Target, a SpoIIAA-like protein from Pseudomonadota: MPLRVEILHPQKFVHIVAEGPVTLKEMEDHFDTIFLANAMSYAKLFDATRGQPVYDDNDVMTMGARLSAYTATLGSGPLAVVGKDDTIRATFKRFVNISPSTRPAAFFRTEARARAWLAEKANEAKAKPTTADSTT

Starting minibinder, 65 residues: NEKKIIDGILFTAKFAHDTLKELKNNPSLSGKERSEATTAVHGFFTIIFSLTEKLIEAIEERLRQ

The site is largely helical. The target's F35, L36, Y70 and L74 form a hydrophobic patch, flanked by the small side chains of A65, S68, A69 and T73 and by a charged edge that includes D29, D32 and R66. The binder lays two helices across this surface.

Every structure and outcome here is a computed prediction, untested by experiment. Each design makes swaps in the reference, the best binder so far, which at first is the starting sequence.

## Design 1: K4F/T12S/I47L

On binder helix 1, K4 rests against target L36 and T12 grazes target F35. On helix 2, I47 sits among target F35, R66 and Y70. The predicted effect of K4F/T12S/I47L on binding is strongly detrimental. No reliable pose emerges, so no contact explains the loss, and the reference stands.

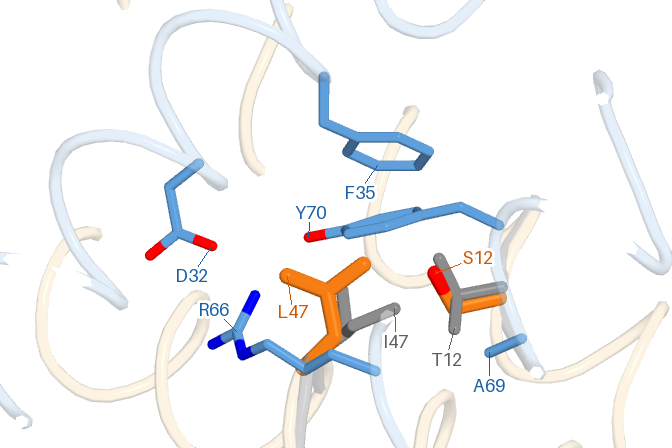
I47L and T12S overlaid on the reference pose near target F35, R66 and Y70, with old side chains gray, new ones orange and target residues blue. Each close-up shows one of several predicted models, with close polar atoms joined by dashes; the text goes by what most predictions agree on, which may be fewer bonds.

## Design 2: F11Y/F15L/I47Q

Binder F11 covers target F35, T73 and L74, F15 meets target T73, and I47 reaches the same patch from helix 2. In the model, F11Y/F15L/I47Q appears to impair binding severely. The binder cannot be placed with confidence, perhaps because an added hydroxyl and amide are costly to bury against nonpolar groups.

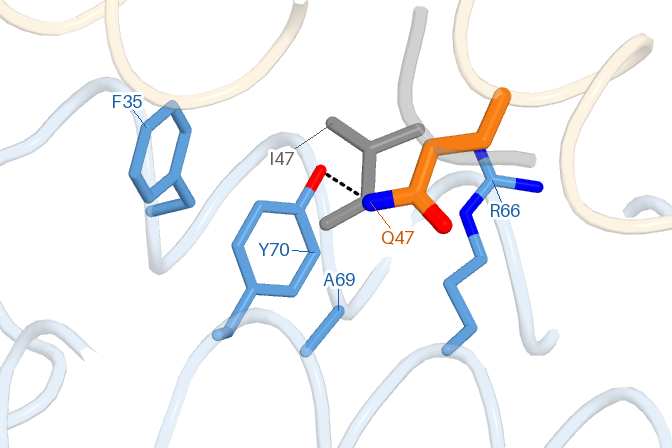
I47Q beside target F35, R66, A69 and Y70.

## Design 3: F15I/G43L/S50A

Binder F15 lies on target T73, G43 skims target A65, R66 and A69, and S50 hydrogen-bonds to target D32 and R66. Applied to this binder, F15I/G43L/S50A is predicted to be highly detrimental. The pose is uncertain. Alanine cannot make serine's side-chain hydrogen bonds, and leucine may not fit where glycine faces the target helix.

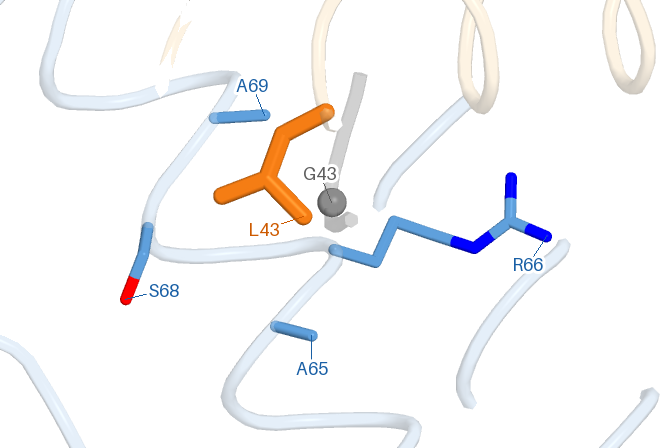
G43L opposite target A65, R66, S68 and A69.

## Design 4: T12W/H42I

Binder T12 only brushes target F35, while H42 leans on target A65. Scoring T12W/H42I suggests much better predicted binding, and this design becomes the reference.

The new W12 spreads across target F35, A69, Y70, T73 and L74, and I42 keeps the contact with target A65. Binder I5 gains target L36, although A40 leaves target S68, T46 loses its backbone hydrogen bond to target R66, and K54 its salt bridge to target D32. The broad indole ring probably buries surface that threonine leaves uncovered, though neither swap is tested alone.

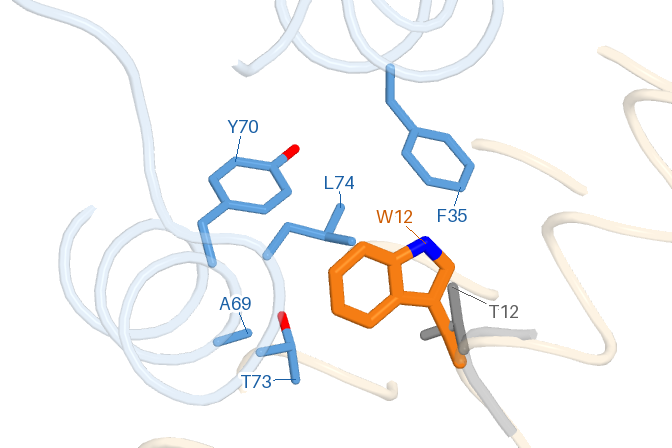
T12W with target F35, A69, Y70, T73 and L74.

## Design 5: F15W/F44L

Binder F15 and F44 both touch target T73, and F44 also meets target A69. The computed effect of F15W/F44L on binding is strongly detrimental. W15 still reaches target T73, L44 keeps only target A69, and binder T46 regains its backbone hydrogen bond. Tryptophan may fit poorly at position 15, but these modest contact changes do not explain so large a loss.

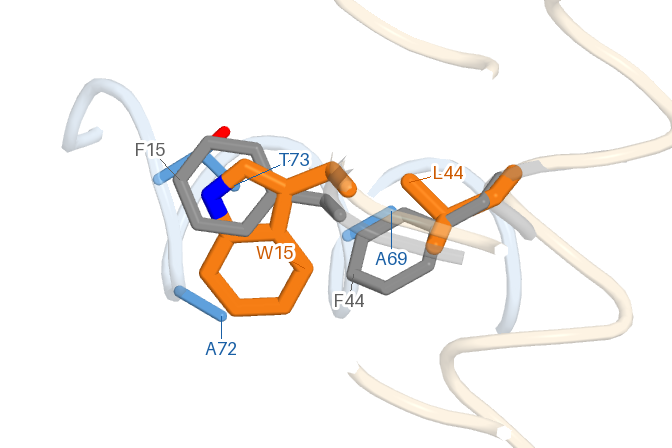
F44L and F15W near target A69, A72 and T73.

## Design 6: T46W/K54E

On helix 2, T46 lightly touches target E28, T62 and R66, while K54 lies against target D29 and D32. T46W/K54E appears to impair predicted binding greatly, leaving no dependable pose. Glutamate is likely repelled by the aspartates, and tryptophan may be too large for position 46.

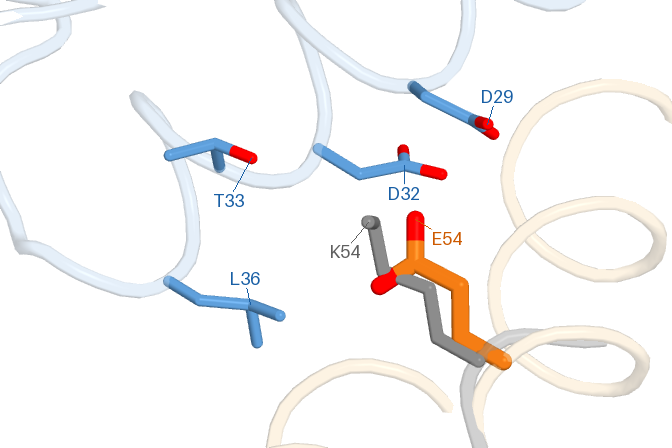
K54E beside target D29, D32, T33 and L36.

## Design 7: T39D/T46H

Binder T39 rests on target A65, and T46 sits at the fringe of target E28, T62 and R66. T39D/T46H is predicted to be very damaging to binding. No trustworthy pose results. Aspartate may lose water beside an alanine that offers no compensating charge, and histidine may crowd its neighbors.

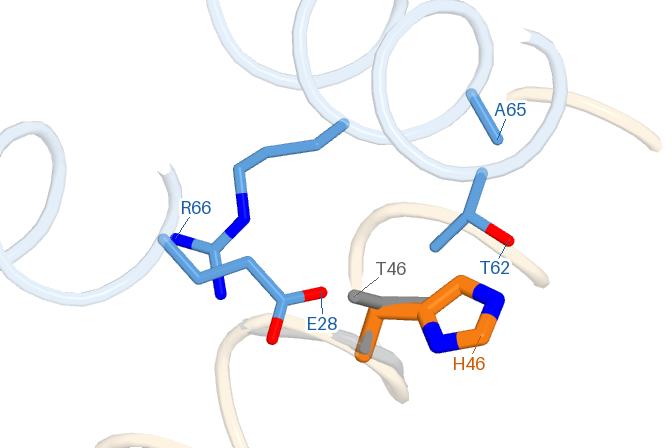
T46H among target E28, T62, A65 and R66.

## Design 8: F15N/K54F

Binder F15 contacts target T73, and K54 faces target D29 and D32. Scoring F15N/K54F suggests far poorer predicted binding. The binder's placement is unresolved, but both swaps look mismatched: a small amide replaces a packing ring, and a nonpolar ring replaces a positive charge beside acids.

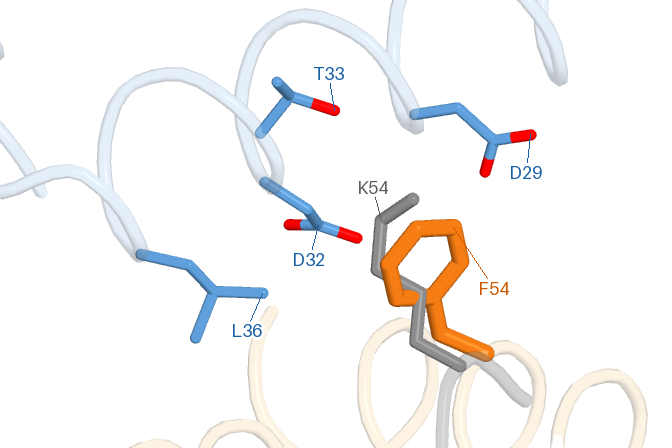
K54F beside target D29, D32, T33 and L36.

## Design 9: G43A/E53Y

Binder G43 lies close to target A65, R66 and A69, and E53 forms a salt bridge with target K25. The predicted effect of G43A/E53Y on binding is detrimental. A43 meets target A65, but binder T39 and I42 lose it, and Y53 merely grazes target K25. The added methyl may prop the helices apart, while tyrosine cannot replace the charge pair.

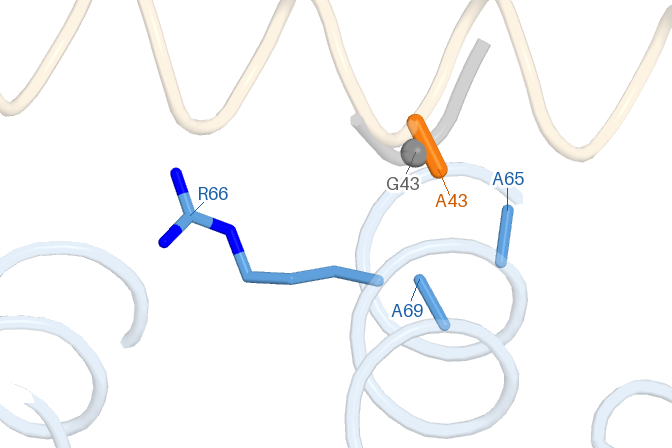
G43A opposite target A65, R66 and A69.

## Design 10: F44D/K54N

Binder F44 covers target A69 and T73, and K54 adjoins target D29 and D32. In the model, F44D/K54N appears to impair binding severely, with no settled pose. Plausible causes are a carboxylate buried against uncharged residues and the removal of a positive charge from beside the target's aspartates.

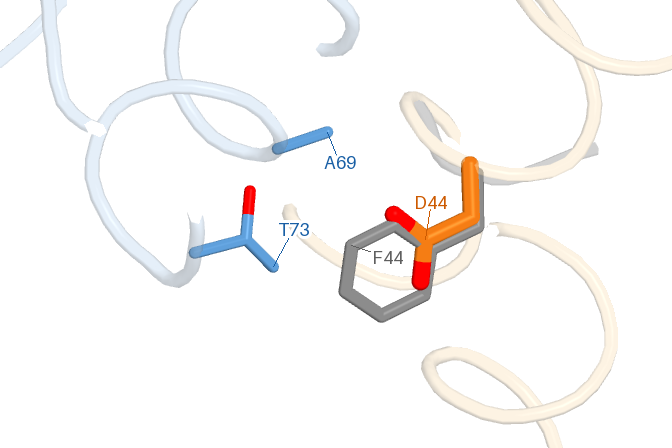
F44D overlaid on the reference pose near target A69 and T73.

## Design 11: F15L/I42F/F44I

Binder F15 touches target T73, I42 target A65, and F44 target A69 and T73. Applied to the reference, F15L/I42F/F44I is predicted to be detrimental to binding. L15 keeps its partner and F42 adds target T62, but I44 scarcely reaches target A69 and binder W12 loses target T73. Altered packing around that threonine may outweigh the gain, though no single swap can be blamed.

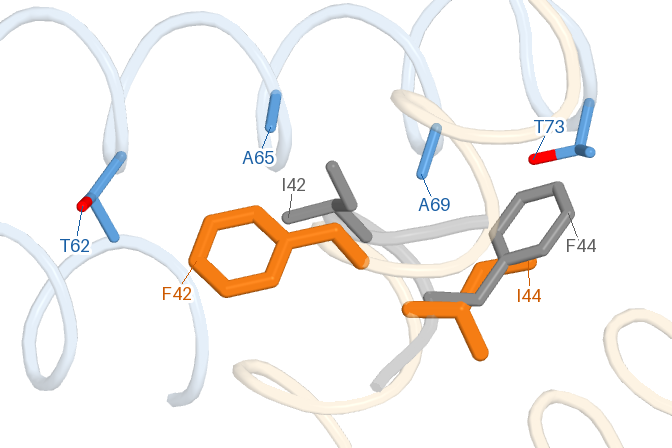
I42F and F44I with target T62, A65, A69 and T73.

## Design 12: T39I/F44G/I47A

Along helix 2, T39 meets target A65, F44 target A69 and T73, and I47 target R66 and Y70. Scoring T39I/F44G/I47A suggests better predicted binding, and all three swaps join T12W/H42I in the reference.

I39 stays on target A65, G44 just skims target A69, and A47 retains only target R66. Binder F11, F15 and A40 gain target T73, A72 and S68 respectively, while I5 loosens from target L36 and W12 from target L74. Removing bulk may let the binder settle differently against the target helix, although the more hydrophobic I39 could also contribute.

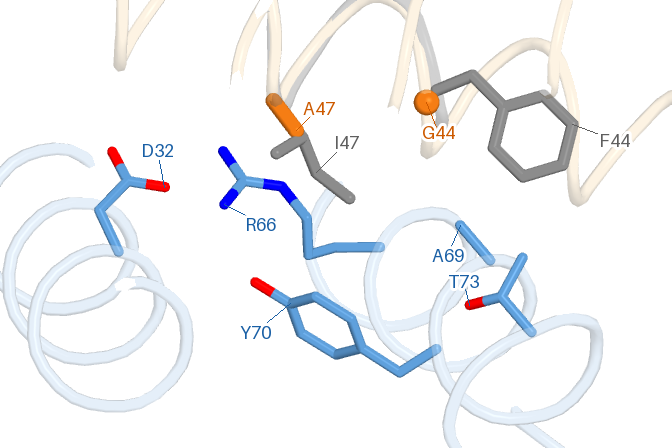
I47A and F44G near target R66, A69, Y70 and T73.

## Design 13: G8Y/A40F

G8 on helix 1 brushes target F35, and A40 on helix 2 sits against target S68. The modelled effect of G8Y/A40F on binding is strongly detrimental. No credible pose is found, probably because one or both rings lack room where small residues approach the target.

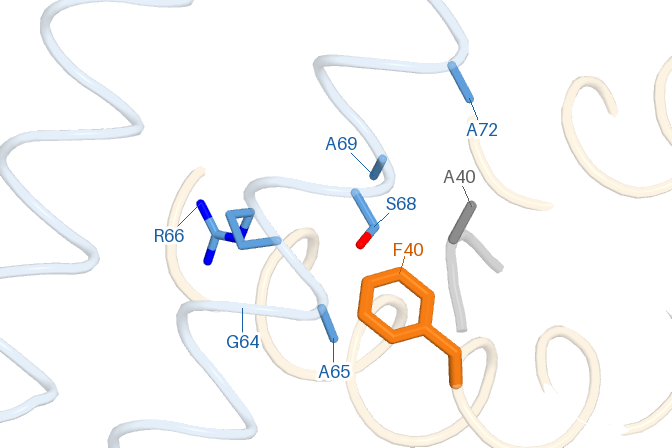
A40F overlaid on the reference pose near target A65, S68, A69 and A72.

## Design 14: I5L/F11L/F15H

On helix 1, I5 grazes target L36, F11 covers target F35, T73 and L74, and F15 spans target A72 and T73. I5L/F11L/F15H appears to impair predicted binding greatly. L5 now presses on target L36, but L11 hardly reaches target L74 and H15 keeps only target T73. Binder K54 gains a salt bridge to target D32, while S50 loses its bond to target R66. Reduced aromatic coverage is the likeliest cost.

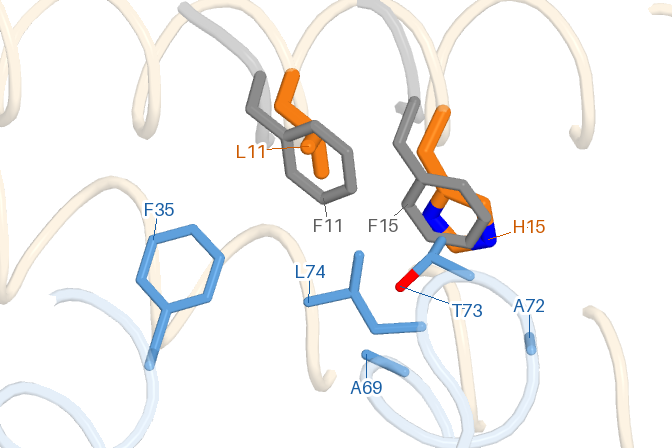
F11L and F15H with target F35, A72, T73 and L74.

## Design 15: F15D/I42M

Binder F15 lies across target A72 and T73, whereas I42 has only a glancing contact with target A65. F15D/I42M is predicted to be highly detrimental to binding. D15 just brushes target T73, M42 has no stable partner, and binder A40 loses target S68. A short, charged side chain is probably a poor substitute for the ring.

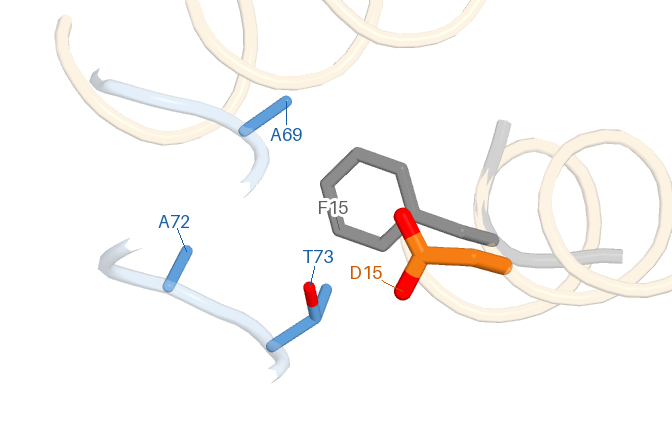
F15D near target A69, A72 and T73.

## Design 16: K4Y/S50E/E53D

Binder K4 rests on target L36 and hydrogen-bonds to its backbone. S50 bonds to target D32 and R66, and E53 pairs with target K25. Scoring K4Y/S50E/E53D suggests much poorer predicted binding, without a reliable pose. Each swap may disturb a polar link, and E50 would bring a like charge up to target D32.

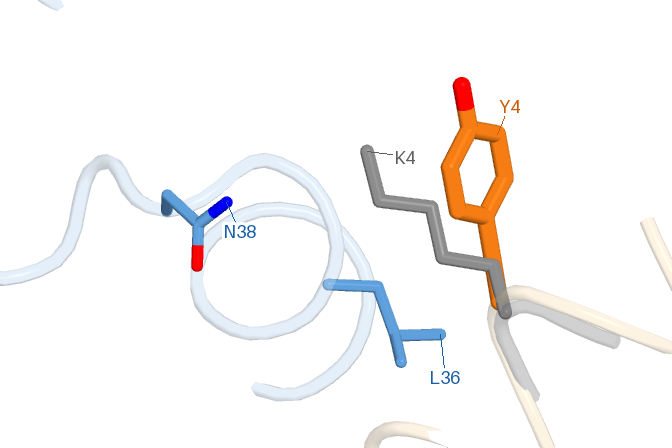
K4Y beside target L36 and N38.

## Design 17: L51E/K54Q

Binder L51 nestles among target D32, F35 and L36. K54 forms a salt bridge with target D29 and touches target D32 and L36. The predicted effect of L51E/K54Q on binding is strongly detrimental. The pose shifts, neither new residue holds a contact, and binder A40 and T46 lose their links to target S68 and R66. A carboxylate between hydrophobic and acidic residues likely helps dislodge this end of helix 2.

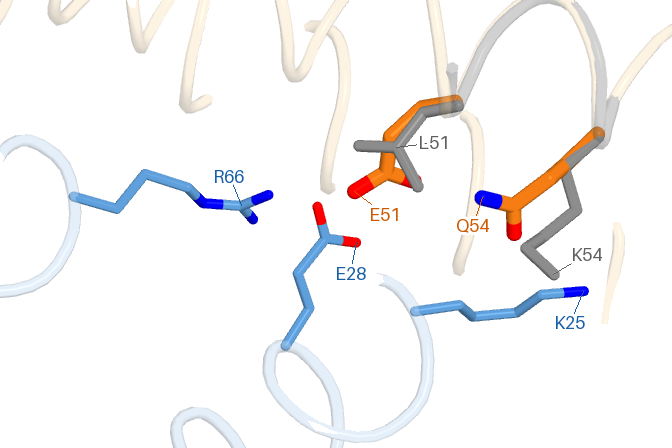
L51E and K54Q, with the reference binder overlaid on the new pose, and target K25, E28 and R66.

## Design 18: A47I/F49R

Binder A47 touches target R66, while F49 has no lasting contact with the target. A47I/F49R appears to improve predicted binding, and both swaps enter the reference. The restored I47 reaches target Y70 as well as R66, and R49 forms a salt bridge with target E28, although binder T46 loses a hydrogen bond to target R66. Added packing, the new charge pair or both may account for the gain.

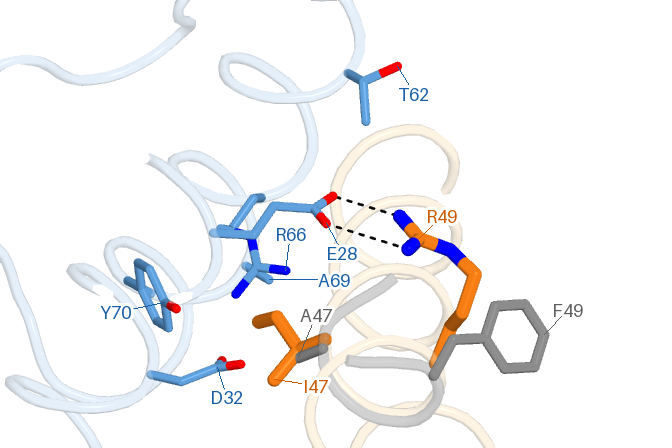
A47I and F49R with target E28, D32, R66 and Y70.

## Design 19: I42E/S50Q

Binder I42 leans on target A65, and S50 hydrogen-bonds to target D32 and R66. Applied to this binder, I42E/S50Q is predicted to be highly detrimental. E42 only grazes target A65. Q50 keeps serine's partners and adds hydrogen bonds to target D29 and the backbone of target E28, but binder R49 loses its salt bridge. The extra bonds seemingly cannot repay the lost charge pair and nonpolar contact.

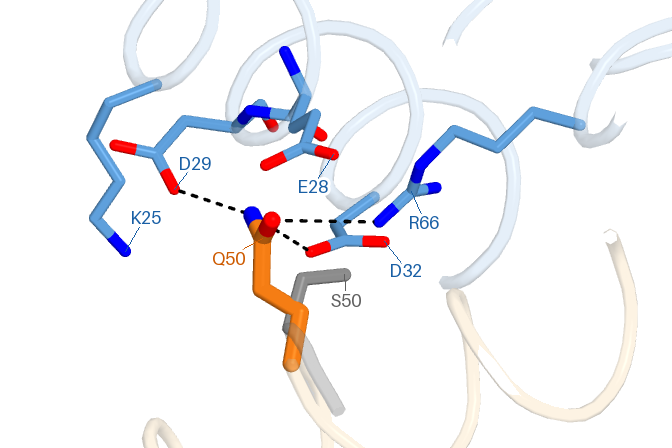
S50Q among target K25, E28, D29, D32 and R66.

## What the target favors

Design 18 is the best of the series and is predicted to bind far better than the start, with a confidently modelled interface. Its net swaps are T12W/T39I/H42I/F44G/F49R.

Final sequence: NEKKIIDGILFWAKFAHDTLKELKNNPSLSGKERSEATIAVIGGFTIIRSLTEKLIEAIEERLRQ

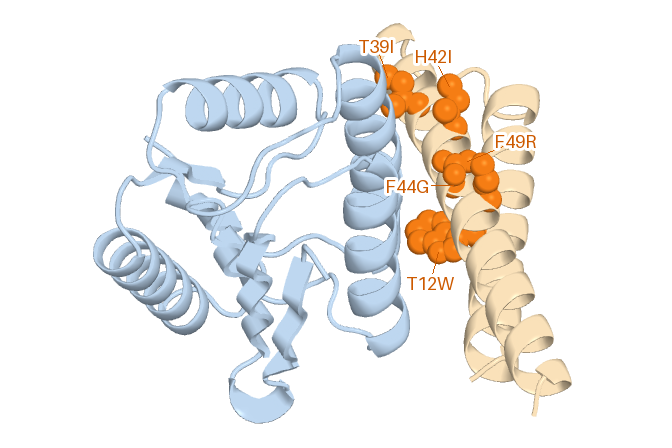
The final complex, with the target pale blue, the binder pale orange and side chains that differ from the start as orange spheres.

Because the swaps come in groups, preferences at single positions remain inferences. On helix 1, the predictions favor aromatic F11, W12 and F15 over the target surface from F35 to A72, T73 and L74, with K4 beside target L36. On helix 2, they favor aliphatic side chains: I39 and I42 on target A65, I47 on target R66 and Y70, and L51 on target F35 and L36. Small residues suit binder positions 40, 43 and 44, which face the target helix.

At the charged edge, the predictions favor R49 opposite target E28, a compact S50 bridging target D32 and R66, E53 near target K25, and K54 beside the target's aspartates. They disfavor replacing binder F15, adding bulk at binder positions 8, 40, 43 or 46, and placing acidic side chains against the target's uncharged surface or its aspartates.